The target is the large ribosomal subunit protein bL21 from bacteria, a component of the ribosome that binds RNA. Its sequence includes many lysines and arginines.

Target sequence: MYAVFQSGGKQHRVAPGHTVRLEKLEVATGSTVEFDQVLLIADGEKVHVGAPLVAGGKVVAEVVSHGRGEKVTIVKFRRRKHHDKKLGHRQWFTEVKITAINA

The binder is a minibinder, a small helical protein of 91 residues. This starting design is the first parent sequence:

Starting design: GRERILERINRYISILEEIKKADLPRYYRLSKSLKRLVERVVEYEEGIPEYFMQNFRALIYKIDALIEHPKVYKSVASQIIEFLRKLAEKV

A model of the two together, with the target as the first chain:
């Protein structure tokens, strides 16, 4: 059983019990969150393909943590701008554990 | 050029309108061909909206799902055709 859902402009294929890093969510650690932008749900031979979204589809998760990813260094041919200020922008993420997939 | 891109888009639409469930290997190659086509359009057109690219990536997941779940091919084919029509508007 798995679902594909969209959060923060990115798509995630998940199953119950999976942990996934998402674009930052404004939700406290330990809170339950539901994602309704579900593109696909597959449960054995039963499959729900969104057109564009699965009507009534939900991915339920618990917020595990928030953090910052590793520094992203932008490599450009004009390194002079980066020489004076070597600054990558770290992306904030929210880590969640998938608890349920409902059609 | 753009005329060749439009010809390819229309060809894919025609193929998809006649496609059957038994043509699953063509769906796999279609996702690769579609990625290349979108990359070419992005090379020629500036300002392609991010939501369009998000919709494209979502569609790729649905196409890949046909390998395991061929019964939904009609719904996926319809969505590919809709995407291709919108892509043609950007060319």
């Amino acid at each position: 059983m798995y679902a594909v859902f969209q959060s923060g402009g990115k798509q995630h294929r998940v199953a119950p019990g999976h942990t996934v890093r998402l674009e930052k969510l404004e939700v406290a650690t330990g809170s339950t969150v539901e994602f309704d932008q579900v593109l696909l749900i597959a449960d054995g031979e039963k499959v729900h393909v969104g057109a564009p979204l699965v009507a009534g589809g939900k991915v339920v998760a618990e917020v595990v943590s928030h953090g910052r990813g590793e520094k992203v260094t932008i490599v450009k041919f004009r390194r002079r701008k980066h020489h004076d200020k070597k600054l990558g922008h770290r992306q904030w993420f929210t880590e969640v554990k998938i608890t349920a997939i409902n059609a | 050029g753009r005329e060749r891109i439009l010809e390819r888009i229309n060809r894919y639409i025609s193929i998809l309108e006649e496609i059957k469930k038994a043509d699953l290997p063509r769906y796999y190659r279609l996702s690769k061909s579609l990625k290349r086509l979108v990359e070419r359009v992005v090379e020629y057109e500036e300002g392609i909206p991010e939501y369009f690219m998000q919709n494209f990536r979502a569609l790729i997941y649905k196409i890949d799902a046909l390998i395991e779940h061929p019964k939904v091919y009609k719904s996926v084919a319809s969505q590919i055709i809709e995407f291709l029509r919108k892509l043609a508007e950007k060319v």

All structures here are computed, and each change in binding reflects how a structure prediction model scores that variant's interface; nothing has been measured.

In the starting model, the binder meets the target mainly through helix 3, the loop after it and helix 4. On helix 3, the binder's Q54 sits against the target's G9, A58 against L39, Y61 against V4 and Q11, and A65 against L40. K62 touches L39 and V49, and its side chain hydrogen-bonds to the backbone of G50 and P52. E68 pairs its negative charge with the target's R13 and hydrogen-bonds to Y2. In the loop, H69 contacts A42 and V47, while V72 contacts V49. On helix 4, Q79 rests against A51 and hydrogen-bonds to the backbone of G50. The target therefore offers a largely nonpolar strand surface, edged by exposed backbone and a positive charge.

## Mutant 1: V to R at position 76

The first mutation replaces V76, on the binder's helix 4, with arginine. Predicted binding is much weaker, so the parent sequence stays as it is. In the parent, V76 makes only light contact with the target's V49. With R76 the model finds no placement it trusts, so there are no new contacts to read. Arginine is far larger than valine, and a likely reason is that the space beside V49 does not suit so long a side chain.

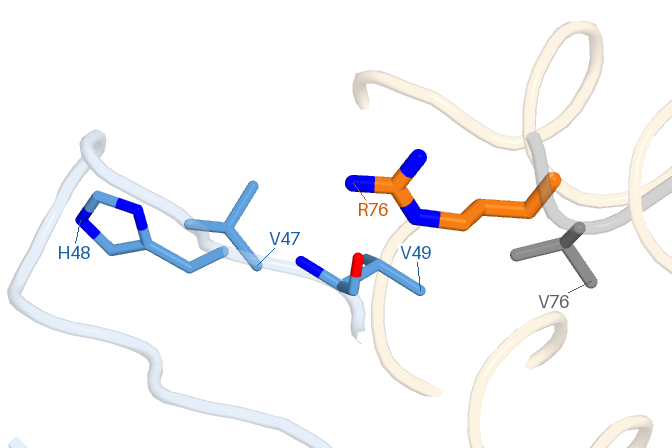
V76R laid onto the parent's pose, with the old side chain in gray, the new one in orange and the target's V47, H48 and V49 in blue. Dashes in these pictures mark polar contacts in a single prediction; some don't hold up in repeat predictions, and the text doesn't count them.

## Mutant 2: H to R at position 69

Here H69, in the loop after helix 3, becomes arginine. The mutation is expected to reduce affinity sharply, and the parent sequence is kept. H69 lies against the target's A42 and V47, two nonpolar residues. The model cannot place R69 with confidence. Arginine brings a long, charged chain in place of a compact aromatic ring, which probably suits this nonpolar patch poorly.

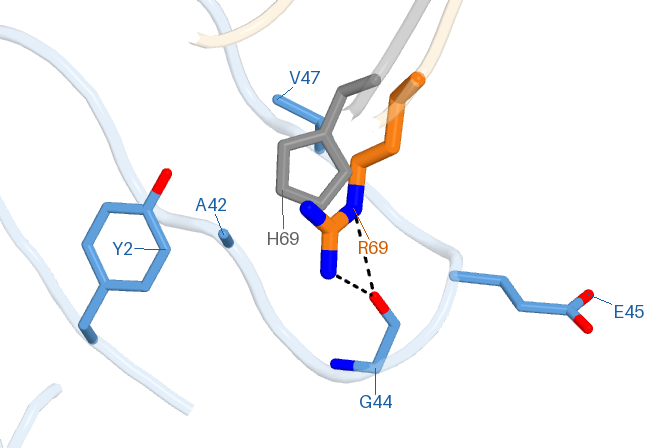
H69R, with the target's Y2, A42, G44, E45 and V47.

## Mutant 3: R to Y at position 57

This mutant carries tyrosine instead of arginine at position 57 on helix 3. Predicted binding is essentially unchanged, and the parent sequence does not change either. R57 only grazes the target's G9 and Q11, and Y57 keeps just a slight touch on Q11. Elsewhere, the binder's E68 loses its hydrogen bond to the target's Y2, with no clear cost in the prediction. Position 57 seems to lie at the margin of the interface, where even a large change in chemistry has little to act on.

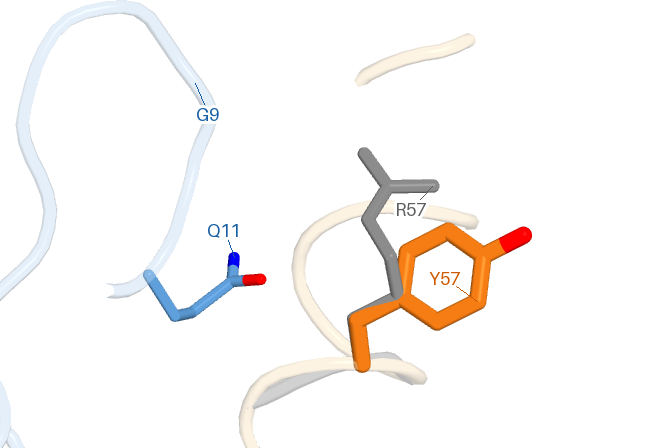
R57Y, with the target's G9 and Q11.

## Mutant 4: H to F at position 69

Position 69 is changed again, this time from histidine to phenylalanine. The mutant is predicted to bind about as well as the parent sequence, which remains in place. F69 rests against A42 and V47 of the target, just as H69 does. Both side chains are aromatic rings, so the likely inference is that a ring satisfies this nonpolar patch whether or not it carries histidine's nitrogens.

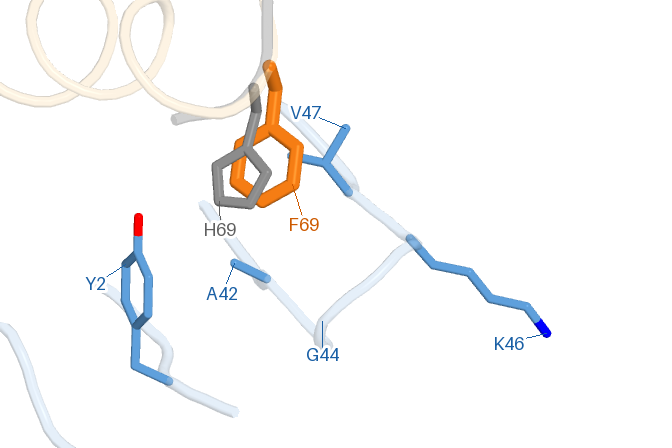
H69F, with the target's Y2, A42, G44, K46 and V47.

## Mutant 5: Y to F at position 61

On helix 3, Y61 becomes phenylalanine, a change that removes only the hydroxyl group. No meaningful difference in affinity is expected, and the parent sequence carries on unchanged. Both the old and the new side chain contact the target's V4 and Q11. The hydroxyl therefore appears to contribute little here, and the ring alone maintains the contact.

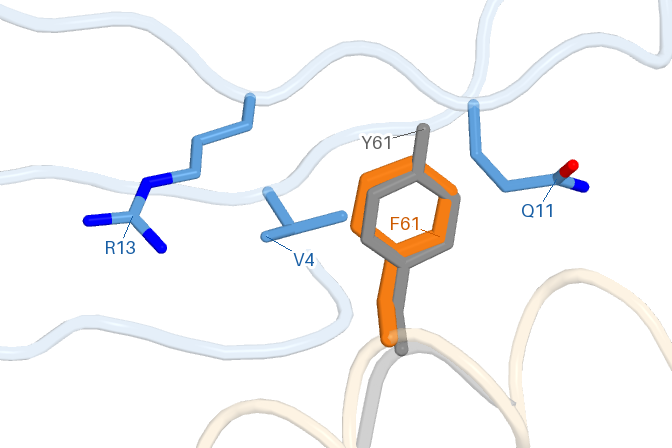
Y61F, with the target's V4, Q11 and R13.

## Mutant 6: H to I at position 69

Isoleucine now takes the place of H69 in the loop. Predicted binding is much weaker, and the mutation is not carried forward. H69 contacts the target's A42 and V47, but the model reaches no reliable placement for the I69 mutant. Isoleucine is nonpolar, as this patch is, so greasiness alone does not seem to be enough. What it lacks is an aromatic ring, and that is the probable reason for the drop.

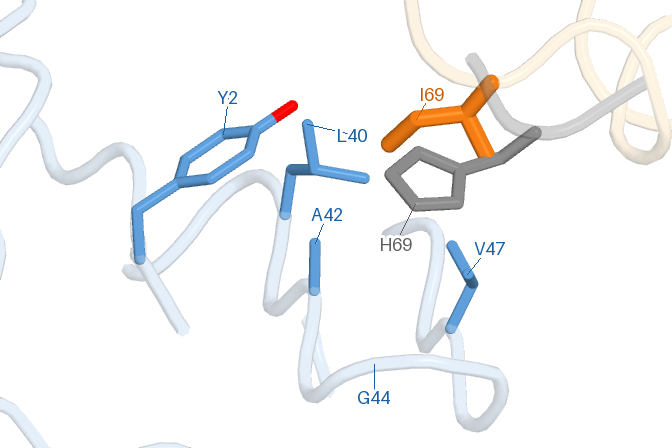
H69I, with the target's Y2, L40, A42, G44 and V47.

## Mutant 7: V to S at position 72

V72, also in the loop after helix 3, is replaced by serine. This is expected to reduce affinity by a large margin, leaving the parent sequence as before. V72 sits against the target's V49, one nonpolar side chain against another. The S72 mutant has no trustworthy predicted pose. Serine is smaller and polar, so it probably gives V49 a poorer partner.

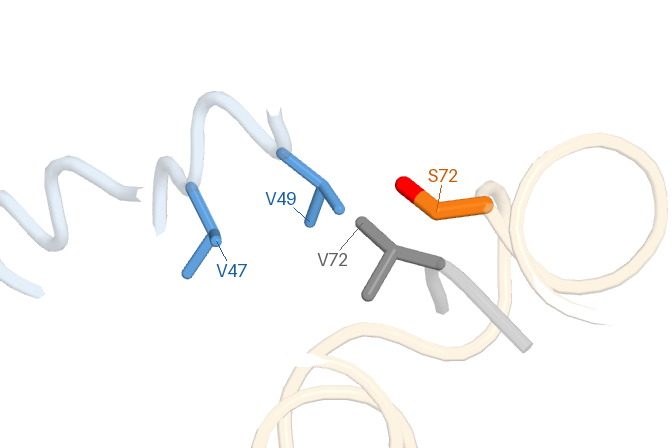
V72S, with the target's V47 and V49.

## Mutant 8: V to Y at position 76

Helix 4 is altered once more, with tyrosine replacing V76. Much weaker binding is predicted, and the parent sequence stays. V76 has only a faint contact with the target's V49, and the model cannot settle on a pose for Y76. Tyrosine is uncharged, unlike the arginine tried here earlier, yet it too is much larger than valine. Bulk is the feature the two share, and it is the likelier problem.

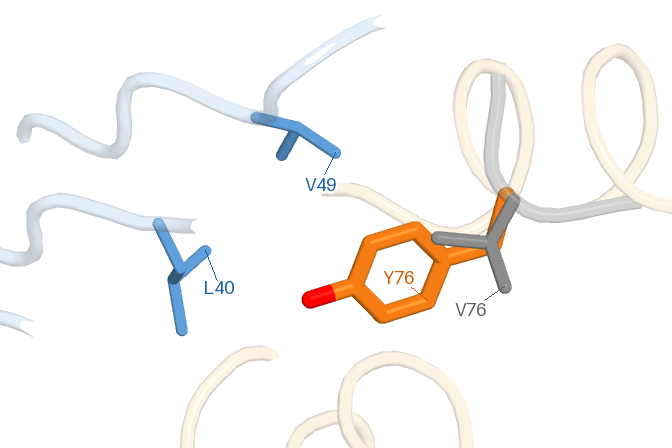
V76Y, with the target's L40 and V49.

## Mutant 9: A to K at position 65

The small A65 on helix 3 becomes lysine. Predicted affinity falls heavily, so alanine is retained in the parent sequence. A65 lies against the target's L40, and no dependable pose emerges with K65. Lysine is long and positively charged where alanine is small and nonpolar. Either difference could make it a bad neighbor for L40, and this single mutant cannot separate them.

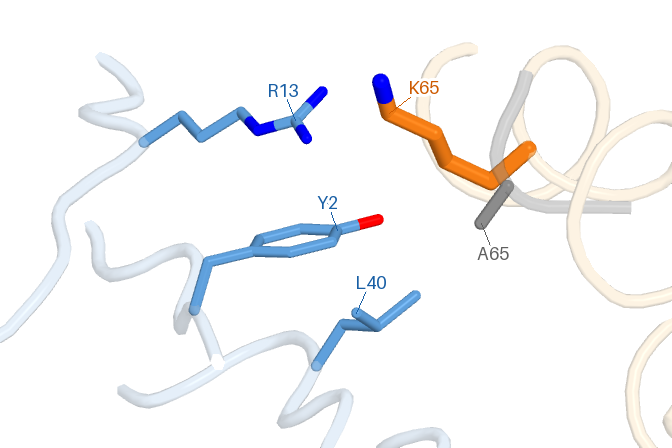
A65K, with the target's Y2, R13 and L40.

## Mutant 10: V to L at position 72

In the loop, V72 is exchanged for leucine, a slightly larger nonpolar residue. Even so, the mutant is predicted to bind much more weakly, and the parent sequence is kept. V72 touches the target's V49, while the model offers no confident arrangement for L72. Because leucine preserves the nonpolar character, the inference is that size or shape matters here as well as polarity.

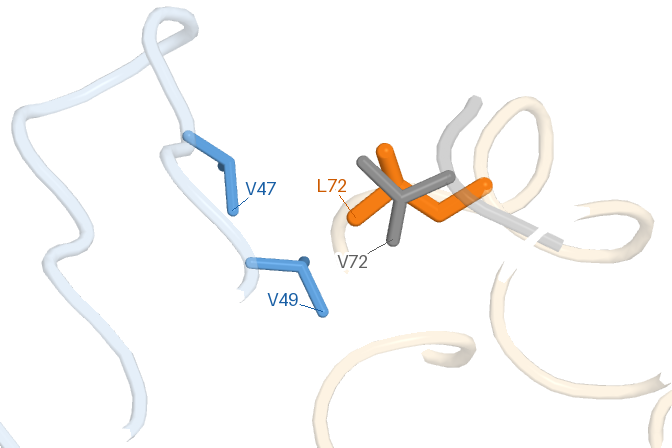
V72L, with the target's V47 and V49.

## Mutant 11: Y to V at position 61

Y61 on helix 3 is now replaced by valine. Predicted binding is stronger, and Y61V becomes part of the parent sequence. The smaller V61 still contacts the target's V4 and Q11. Around it, the binder's H69 gains a hydrogen bond to the target's Y2, while K62 loses its contact with L39 and A65 its contact with L40. With gains and losses side by side, the contacts do not fully explain the improvement. They do show that a bulky ring is not required at position 61.

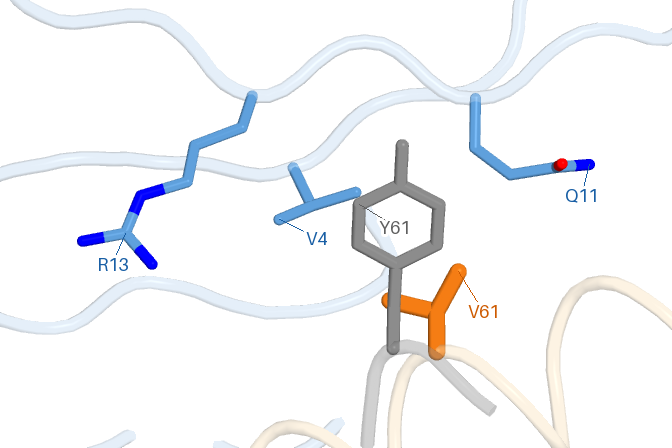
Y61V, with the target's V4, Q11 and R13.

## Mutant 12: K to D at position 62

Next to V61, K62 is changed to aspartate, reversing the charge. The mutation is expected to enhance affinity greatly, and K62D joins Y61V in the parent sequence. K62 touches V49 and hydrogen-bonds through its side chain to the backbone of the target's G50 and P52. D62 keeps the contact with V49 but loses both hydrogen bonds.

The binder also shifts on the target. A65 regains its contact with L40, V76 now sits against V47, and the hydrogen bond from the Q79 side chain moves from the backbone of G50 to that of V47. V72 gives up V47 and V49. A negative charge may simply suit this lysine- and arginine-rich target better than a positive one, but no new salt bridge appears at D62, so that remains a tentative reading.

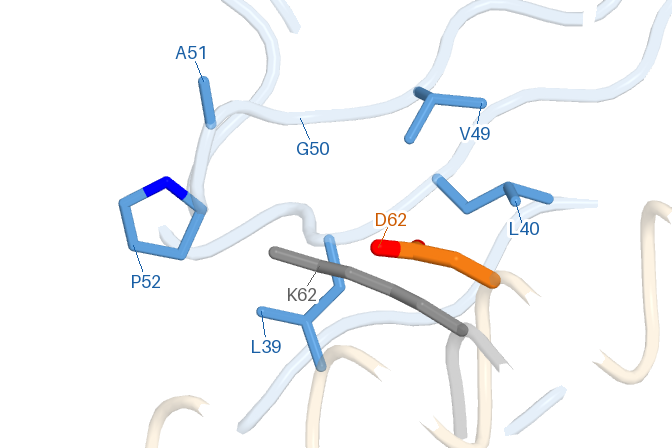
K62D, with the target's L39, L40, V49, G50, A51 and P52.

## Mutant 13: S to A at position 31

On helix 2 of the binder, S31 becomes alanine. Predicted binding stays about the same, and the parent sequence is not altered. Neither S31 nor A31 has a lasting contact with the target. Removing one small hydroxyl away from the interface gives the target nothing new to respond to.

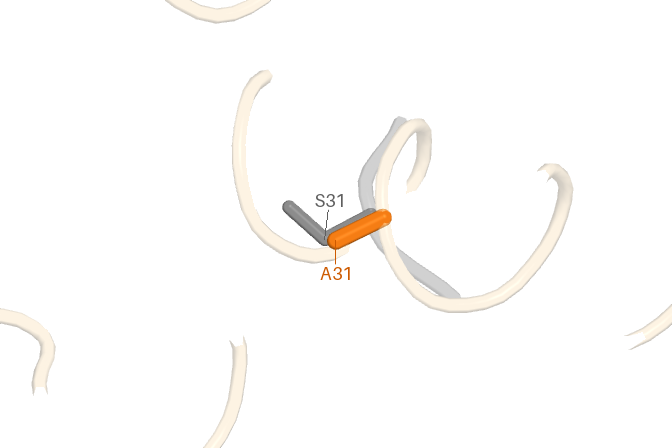
S31A, with no target residue close enough to be drawn.

## Mutant 14: H to N at position 69

The loop's H69 is tested again, now as asparagine in the improved parent sequence. Affinity is expected to drop severely, and histidine stays. In this parent, H69 hydrogen-bonds to the target's Y2 and rests against V47. N69 has no steady contact with the target, and the whole binder moves to a different pose. Asparagine is polar but has no aromatic ring, so polarity alone appears unable to hold this position.

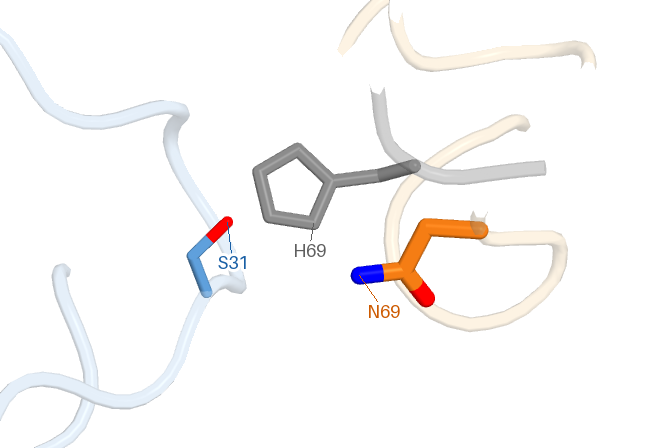
H69N, with the old binder laid onto the new pose and the target's S31 drawn.

## Mutant 15: V to L at position 61

V61, introduced earlier on helix 3, is replaced by leucine. The prediction is much weaker binding, and the parent sequence keeps its valine. Both V61 and L61 touch the target's V4, so the listed contacts do not account for the fall. Nor is size a simple answer, since the larger phenylalanine was tolerated here in the starting design, before position 62 changed and the binder shifted.

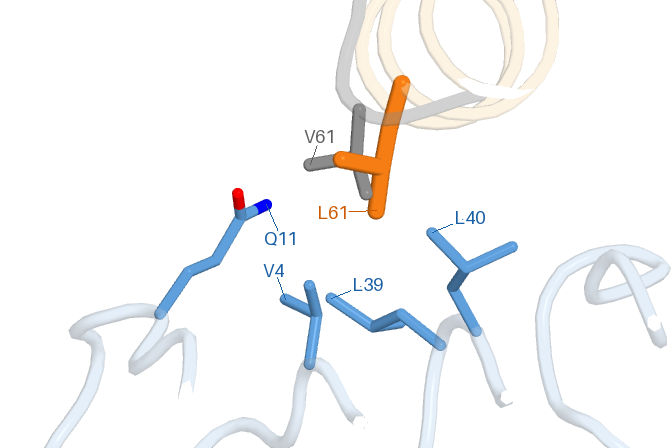
V61L, with the target's V4, Q11, L39 and L40.

## Mutant 16: L to E at position 37

At position 37 on helix 2, leucine gives way to glutamate. No real change in binding is predicted, and the parent sequence remains the same. Neither side chain keeps a steady contact with the target. Even a switch from nonpolar to negatively charged seems to matter little this far from the interface.

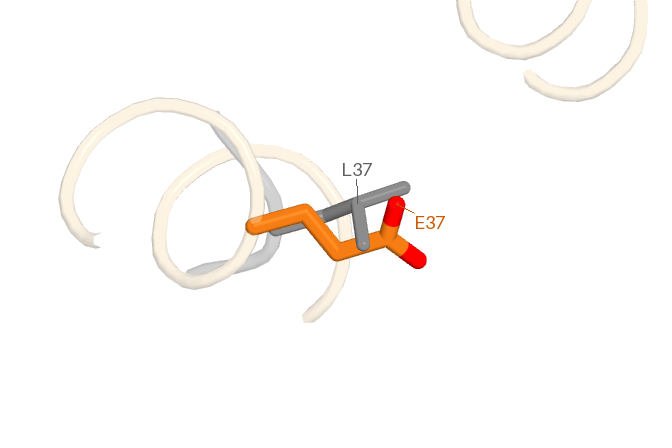
L37E, with no target residue close enough to be drawn.

## Mutant 17: E to K at position 46

The binder's E46, in a loop, becomes lysine. Predicted affinity is about level with that of the parent sequence, which is left as it stands. E46 has no steady contact with the target, and neither does K46. Reversing a charge can matter a great deal within an interface, but here there is no partner nearby to feel it.

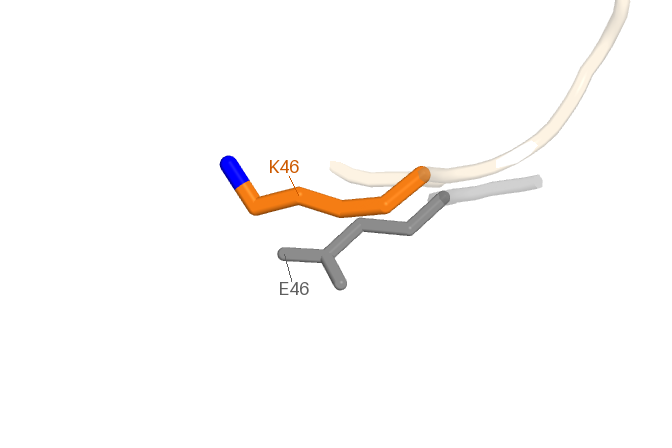
E46K, with no target residue close enough to be drawn.

## The best design and what this target wants

The best predicted design is the parent sequence carrying Y61V and K62D, and its predicted binding is much stronger than that of the starting design.

Final design: GRERILERINRYISILEEIKKADLPRYYRLSKSLKRLVERVVEYEEGIPEYFMQNFRALIVDIDALIEHPKVYKSVASQIIEFLRKLAEKV

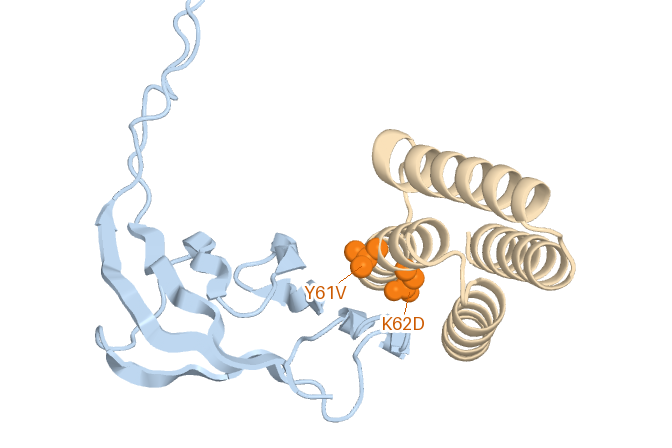
The whole final complex, with the target in pale blue, the binder in pale orange and the side chains that differ from the start shown as orange spheres.

The predictions favor a binder that lays small, well-fitted nonpolar side chains along the target's strands. On helix 3, A58 meets L39, V61 meets V4 and A65 meets L40. Position 65 should stay small, as lysine there is predicted to be very harmful. At position 61, valine is the best residue tried. Phenylalanine matched tyrosine in the starting design, but leucine did badly in the later one, so this preference may depend on the surrounding pose.

At position 62, aspartate is strongly favored over lysine, although it was tested only with V61 already present. Nearby, E68 pairs with the target's R13 in the final model. That match of opposite charges looks worth keeping, though no mutation tests it.

Position 69 calls for an aromatic ring. Histidine and phenylalanine were equivalent in the starting design, whereas arginine, isoleucine and asparagine were all far worse. Histidine also hydrogen-bonds to Y2 in the final model, and phenylalanine has not been tried there. Positions 72 and 76 favor valine: serine and leucine fail at the first, arginine and tyrosine at the second. Those tests predate the shift in pose, after which V72 contacts E45 and V76 contacts V47.

Farther along helix 4, the side chain of Q79 hydrogen-bonds to the backbone of V47 and V49, and F83 covers A51 and P52. Both are sensible to preserve, but neither has been varied. What to avoid is bulk at positions 65 and 76, and the loss of the ring at 69. Changes at positions 31, 37, 46 and 57, at or beyond the margin of the interface, are predicted to make little difference.